# Shaping a nanobody against an Sm domain-containing protein

The surface this nanobody covers belongs to an Sm domain-containing protein from Tubulinosematidae. It brings together a stretch near the N-terminus, a loop in the middle of the chain and the C-terminal strand.

Target sequence: MPATNIFESFINKEISVKTQDTMYYGKLISIDGYLNCILENSTIVFNNNELKEDVLFIKGASIDHISIK

Starting nanobody (VHH): EVQLVESGGGLVQPGGSLRLSCAASGGTLDILVMGWFRQAPGKEREFVAAIRLEGGPAAYADSVKGRFTISADNSKNTAYLQMNSLKPEDTAVYYCAKDDKSGRRDWGQGTLVTVSS

Predicted starting complex, target first:
Amino acid sequence: MPATNIFESFINKEISVKTQDTMYYGKLISIDGYLNCILENSTIVFNNNELKEDVLFIKGASIDHISIK
Amino acid sequence: EVQLVESGGGLVQPGGSLRLSCAASGGTLDILVMGWFRQAPGKEREFVAAIRLEGGPAAYADSVKGRFTISADNSKNTAYLQMNSLKPEDTAVYYCAKDDKSGRRDWGQGTLVTVSS
């Protein structure tokens, strides 16, 4: 059985992603070794606003950190 | 083939800090990701933090976010876990792990962290 990348073990889990001034919440669908990730059923929080997206791509270079619930 | 050696564990008071190190040596050192897991007595091993060895953002369990910081020194194949604001519930054996680019995971021997008055 092939070994799993540590980050890939978080697929299908609820995560949060912090960028400079934005928080993203959602279910992790895809992630690569550069932390480029795709979230499903996402909530985007910036300033005093909240937005919803069905599918969201986050470029790994923009990420400050990821937290797994 | 690859050896992971943890160091830095010990006894510390609540609110204190410790810094764990994990150095990889031997074998083929084609490391993609290094990270930390922990296991408290009677509990399953749980994820703590991970980072790409060549650099990039880190991933953390929610229970340690804001208190622990993982970092890496690619030139030494070493990862560090700075643990601040320690709580008794952080008491566990901390295991270093690495994934190489072929997907193989290796584990260290573990280092005990005890947070107690």

All structures and binding outcomes here are computed, and none has been measured. Each variant is built on and compared with the working design, the best one up to that point. At first this is the starting nanobody, which cannot be placed reliably on the target.

## 1. R52N

What happens when R52N shortens a binder CDR2 side chain and removes its charge?

Prediction: The modelled interface improves. The binder now takes a defined position, with N52 hydrogen-bonding to the backbone of target G33. Arginine may simply be too long for the space beside this loop. The swap is kept.

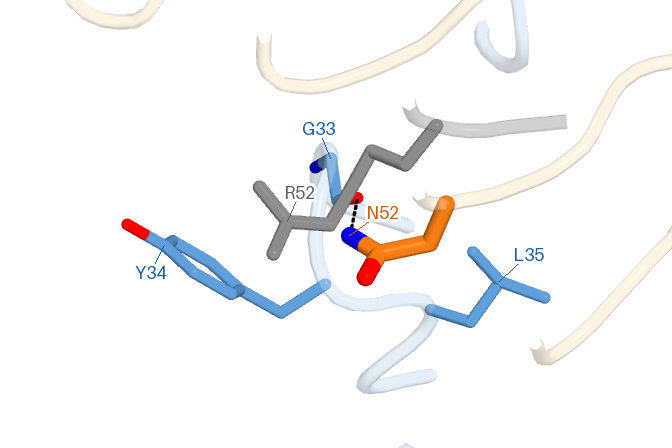
R52N, with the old side chain in gray, the new one in orange and target G33, Y34 and L35 in blue. Here and below, any dashes link polar atoms that lie close in one sampled model; only those that persist from model to model count as bonds in the text.

## 2. A50T

How does the binder respond to A50T, which adds a branched, polar side chain to CDR2?

Prediction: Predicted affinity is lower. Binder A50 rests against target F7, and with threonine the binding mode becomes uncertain. The aromatic ring probably leaves room for little more than a methyl group, so alanine stays.

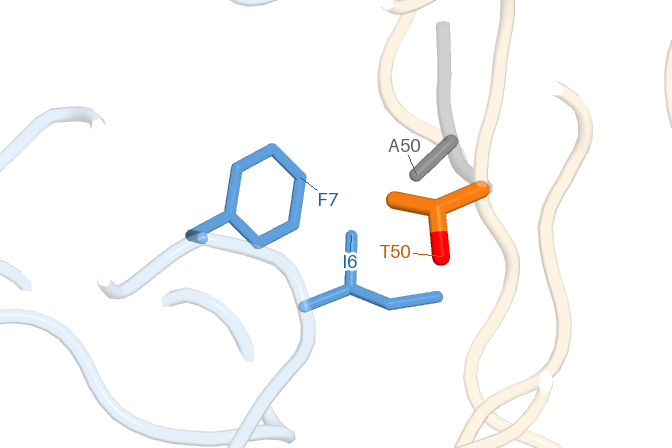
A50T beside target I6 and F7.

## 3. A50P/D99P

What comes of putting prolines into CDR2 and CDR3 with A50P/D99P?

Prediction: The pair is predicted to destabilize the complex severely. In the working design, A50 touches target F7, while D99 lies against target N5 and I6 and hydrogen-bonds to the I6 backbone. The variant has no dependable placement. Proline cannot replace that bond and restricts the backbone, so either swap could be responsible.

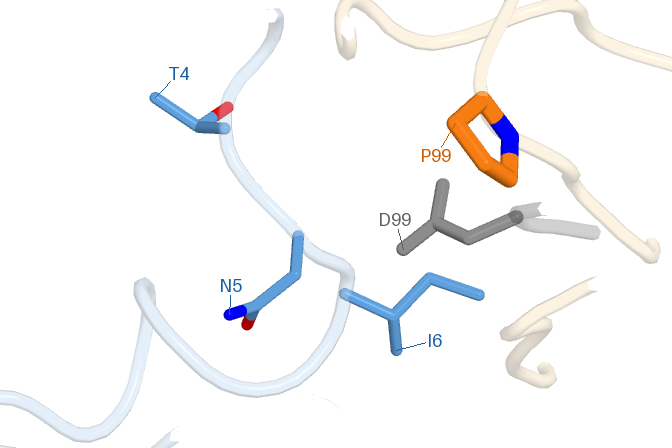
D99P laid onto the earlier design's pose, near target T4, N5 and I6.

## 4. V33Y/D99R

How does V33Y/D99R fare, with a ring in CDR1 and a reversed charge in CDR3?

Prediction: The modelled interaction gets much weaker. Binder V33 normally nestles among target I6, F7 and G33, where tyrosine may not fit. Arginine, unlike D99, is poorly suited to accepting a hydrogen bond from the target backbone. No clear arrangement emerges to tell these explanations apart.

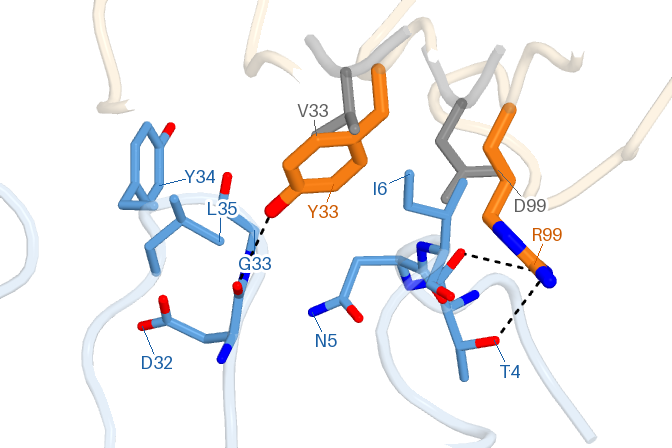
V33Y/D99R with target residues including N5, I6, G33 and Y34.

## 5. L32E/A50L

What does L32E/A50L do by making CDR1 more acidic and CDR2 more hydrophobic?

Prediction: The predicted effect is strongly negative. Before the swaps, binder L32 covers target G33 and Y34 and binder A50 meets target F7; afterwards the binder's position is unresolved. Glutamate may spoil a nonpolar contact, and leucine may crowd the F7 ring.

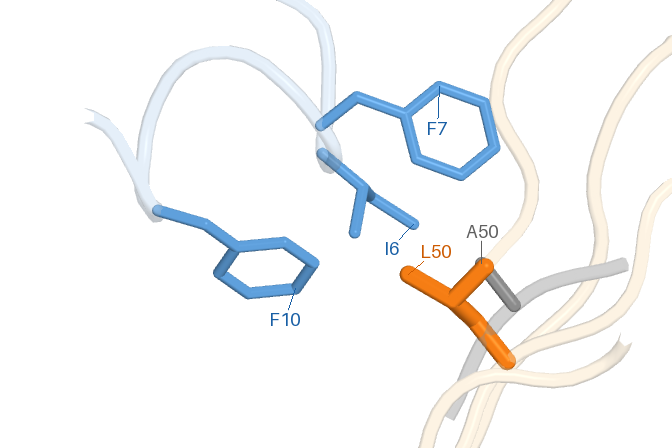
A50L next to target I6, F7 and F10.

## 6. V33P/E54G

And V33P/E54G, which alters backbone flexibility in CDR1 and CDR2?

Prediction: The modelled interface deteriorates. The binder no longer docks convincingly. Its V33 engages target I6, F7 and G33, whereas its E54 only grazes target Y34. That makes the loss of valine the likelier cause, though the swaps are not tested separately.

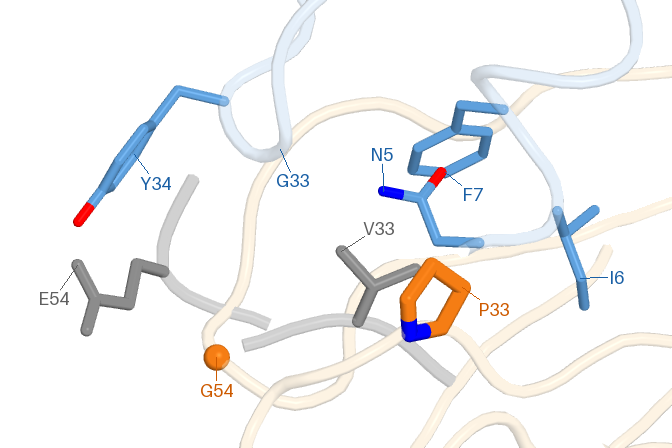
V33P/E54G with target N5, I6, F7, G33 and Y34.

## 7. M34R/N52R

What if M34R/N52R puts an arginine in CDR1 and restores the one in CDR2?

Prediction: This variant has lower predicted affinity. It gives up the asparagine that bonds to target G33 and, like the starting nanobody, lacks a settled position. Binder M34 has no lasting target contact, but this position usually points into the nanobody core, where a charge could disturb the fold.

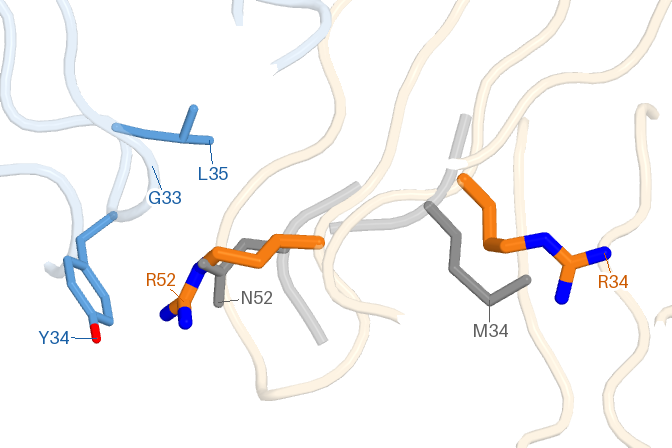
M34R/N52R with target G33, Y34 and L35.

## 8. E54Y

Does trading an acid for an aromatic ring in CDR2, through E54Y, make a difference?

Prediction: Predicted affinity is essentially unchanged. Binder E54 just brushes target Y34, and the tyrosine finds no consistent partner. A ring at this peripheral position apparently adds nothing, and the working design still carries only R52N.

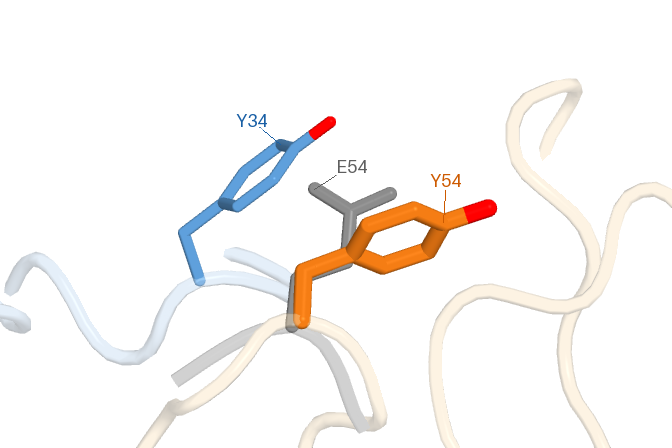
E54Y near target Y34.

## 9. A50W/A97L

What follows when A50W/A97L enlarges alanines in CDR2 and CDR3?

Prediction: The modelled interface deteriorates sharply. Binder A50 sits on target F7 and binder A97 scarcely reaches target I6, but the variant yields no trustworthy complex. Since even threonine is unfavorable at position 50, tryptophan is the main suspect, and the leucine's own effect remains unknown.

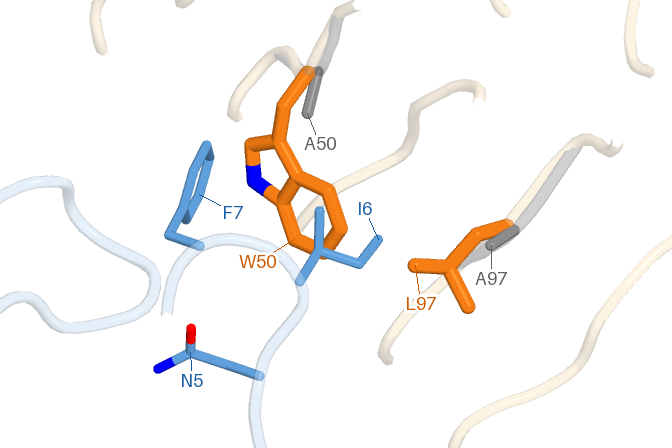
A50W/A97L laid onto the earlier design's pose, with target N5, I6 and F7.

## 10. A58M/A97I

What follows when A58M/A97I enlarges a different pair of CDR2 and CDR3 alanines?

Prediction: The swaps are predicted to stabilize the complex. Binder M58 retains alanine's backbone-to-backbone hydrogen bonding with target I66, extends it to D64, and lies against D64 and H65. Binder I97 now presses on target I6. Elsewhere, binder F47 gains contact with target F7, while binder A59 loses target F10. Both larger side chains plausibly fill empty space, and they are carried forward together.

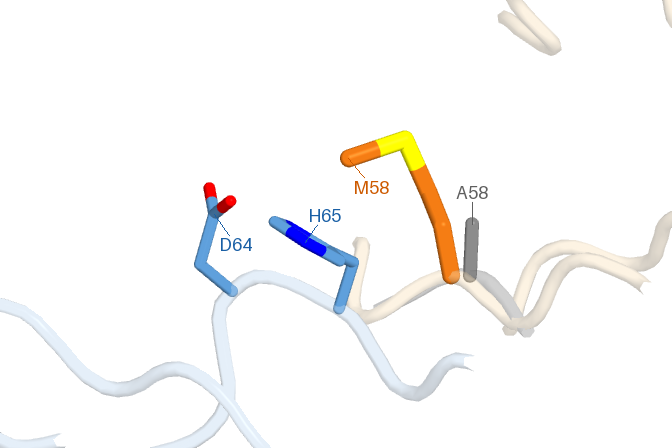
A58M beside target D64 and H65.

## 11. D99E/R105T

How does D99E/R105T, a longer acid and a smaller neutral residue in CDR3, play out?

Prediction: The modelled interaction gets stronger. Binder E99 preserves the aspartate's contacts with target N5 and I6, reaches T4, and adds a hydrogen bond to the N5 backbone. Binder R105 had bonded to that backbone and touched target I6, whereas T105 simply leans on N5. Binder F47 also trades target I6 for I68. Glutamate's reach may suit this loop's backbone, although the credit cannot be divided. Both swaps enter the working design.

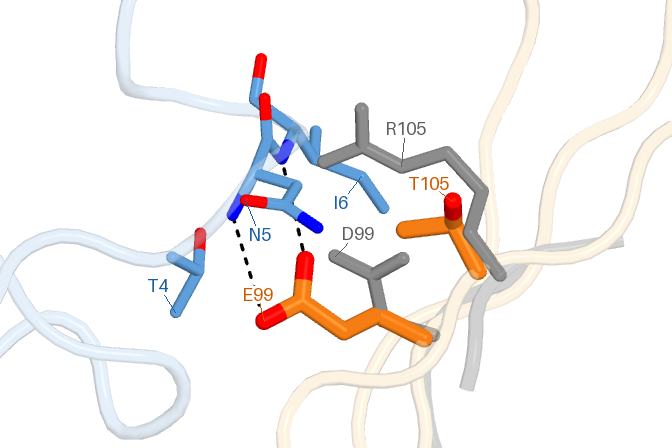
D99E/R105T with target T4, N5 and I6.

## 12. L32R/G103Y

What is the effect of L32R/G103Y, with a positive charge in CDR1 and a ring in CDR3?

Prediction: Predicted affinity is far lower. Binder L32 had covered target G33 and Y34, with binder G103 skimming target N5, and the variant cannot be positioned with any certainty. Arginine may be a poor substitute for leucine's nonpolar surface, or CDR3 may need glycine's small size and flexibility.

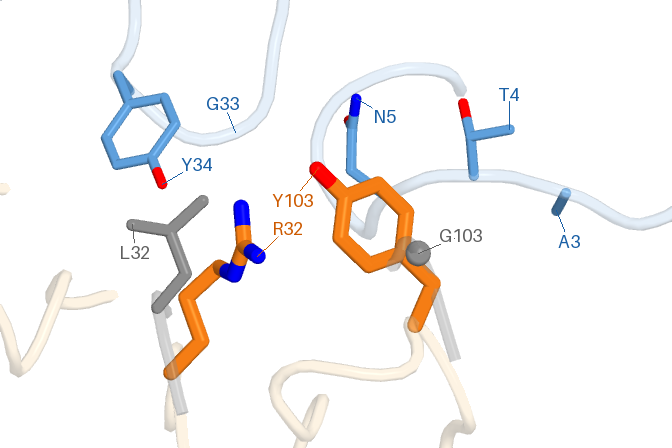
L32R/G103Y with target A3, T4, N5, G33 and Y34.

## 13. N52A/S102Y

Where does N52A/S102Y lead, trimming a CDR2 side chain and enlarging one in CDR3?

Prediction: The predicted effect is positive. Binder A52 gives up the hydrogen bond to target G33 and rests on target Y34, which binder E54 now also contacts. Neither serine nor tyrosine at binder position 102 holds a target contact. This suggests that compactness at 52 matters more than the bond, though an indirect contribution from Y102 is possible. Both swaps are kept.

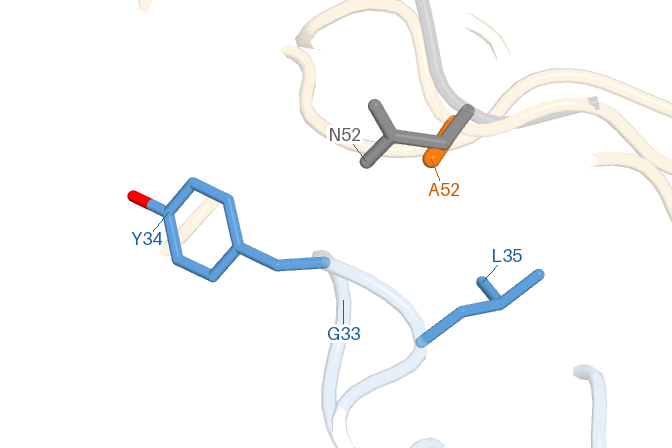
N52A beside target G33, Y34 and L35.

## 14. K98V/K101R

What changes when K98V/K101R replaces both CDR3 lysines?

Prediction: The modelled interaction stays about as strong. Binder position 98 hardly touches target I6 with either side chain, and binder R101 makes only glancing contact with target P2 and Y34. Both positions seem marginal to the interface, and the lysines remain.

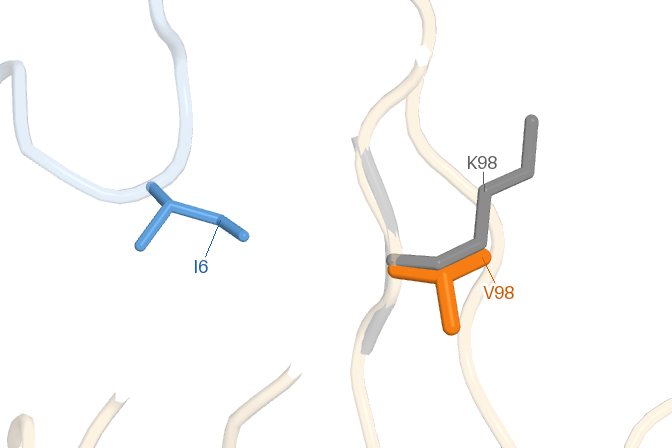
K98V near target I6.

## 15. A50E/P57L

How does CDR2 take A50E/P57L, which adds an acid and removes a proline?

Prediction: The combination is predicted to destabilize the complex greatly. In the working design, A50 meets target F7 and P57 fits against target L35 and I63. The variant has no well-defined binding mode. A charge against F7 is probably costly, and losing proline's compact, rigid ring may add to the damage.

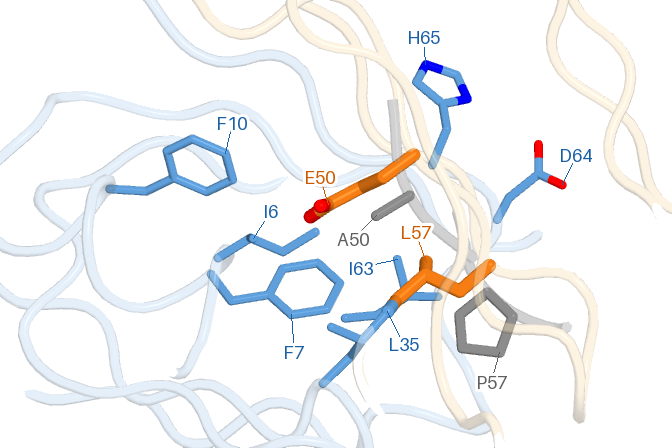
A50E/P57L with target residues including F7, F10, L35 and I63.

## 16. A59I/E99V

What about A59I/E99V, which puts branched hydrophobic residues in CDR2 and CDR3?

Prediction: The modelled interaction becomes far weaker. No reliable placement remains. Valine's side chain cannot reproduce the hydrogen bonds from binder E99 to the backbone of target N5 and I6, and isoleucine may be too bulky where binder A59 touches target F7. Neither swap is adopted.

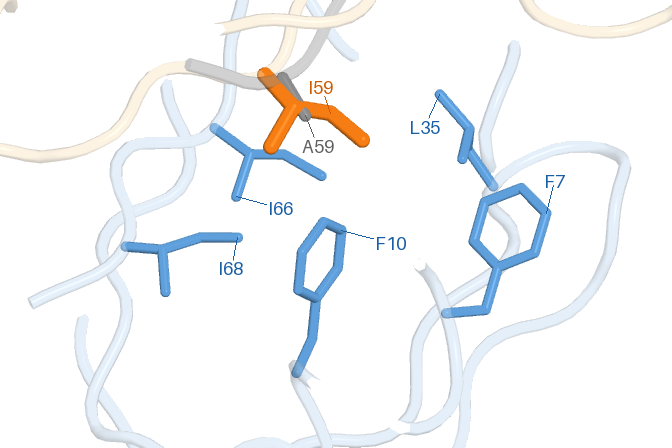
A59I among target F7, F10, L35, I66 and I68.

## 17. K98V

What does K98V do in CDR3 on its own?

Prediction: The predicted effect is roughly neutral. Valine, like lysine, only skirts target I6. Binder K65 loses its contact with target H65 at no evident cost, and the working design keeps K98.

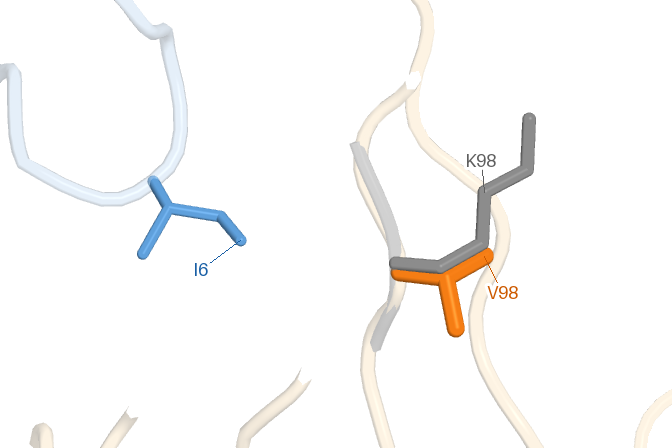
K98V alone, with target I6.

## What does this target want from a binder?

The best design overall is variant 13, with far higher predicted affinity than the starting nanobody and a confidently modelled interface. Its net changes are R52A/A58M/A97I/D99E/S102Y/R105T.

Final sequence: EVQLVESGGGLVQPGGSLRLSCAASGGTLDILVMGWFRQAPGKEREFVAAIALEGGPMAYADSVKGRFTISADNSKNTAYLQMNSLKPEDTAVYYCIKEDKYGRTDWGQGTLVTVSS

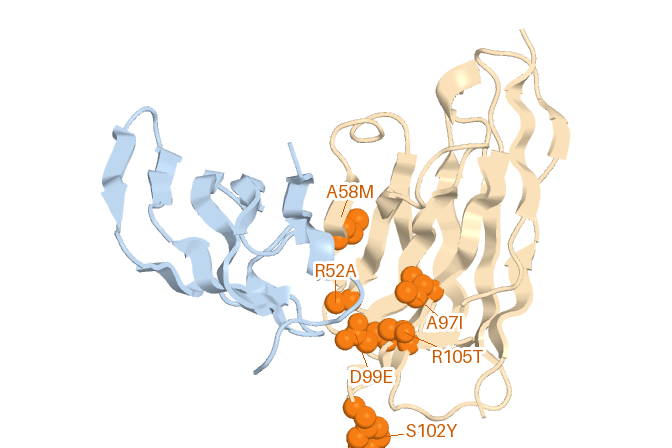
The final complex, with the target in pale blue, the binder in pale orange and side chains that differ from the start as orange spheres.

The predictions favor a close-fitting nonpolar cover over target I6 and F7, supplied by binder V33, F37, F47, A50, A59 and I97. Alanine at 50 has the most direct support, since threonine alone is unfavorable. At target G33 and Y34, they favor a hydrophobic binder residue at 32 and a small one at 52.

The polar contacts are largely with the target's backbone. An acid at binder position 99, glutamate in the best design, holds the backbone of target N5 and I6, with binder G103 and T105 alongside. Binder M58, Y60 and D62 pair backbone to backbone with the strand bearing target D64, I66 and I68, flanked by binder P57 and K65.

The models argue against larger residues at binder position 50 and arginine at 52. They also discourage removing the acid at 99, charging position 32, and replacing V33, P57, A59 or G103, although those warnings rest on paired swaps. Added hydrophobic bulk appears useful where it reaches the target, as with M58 and I97, and brings no predicted gain at the peripheral positions 54 and 98.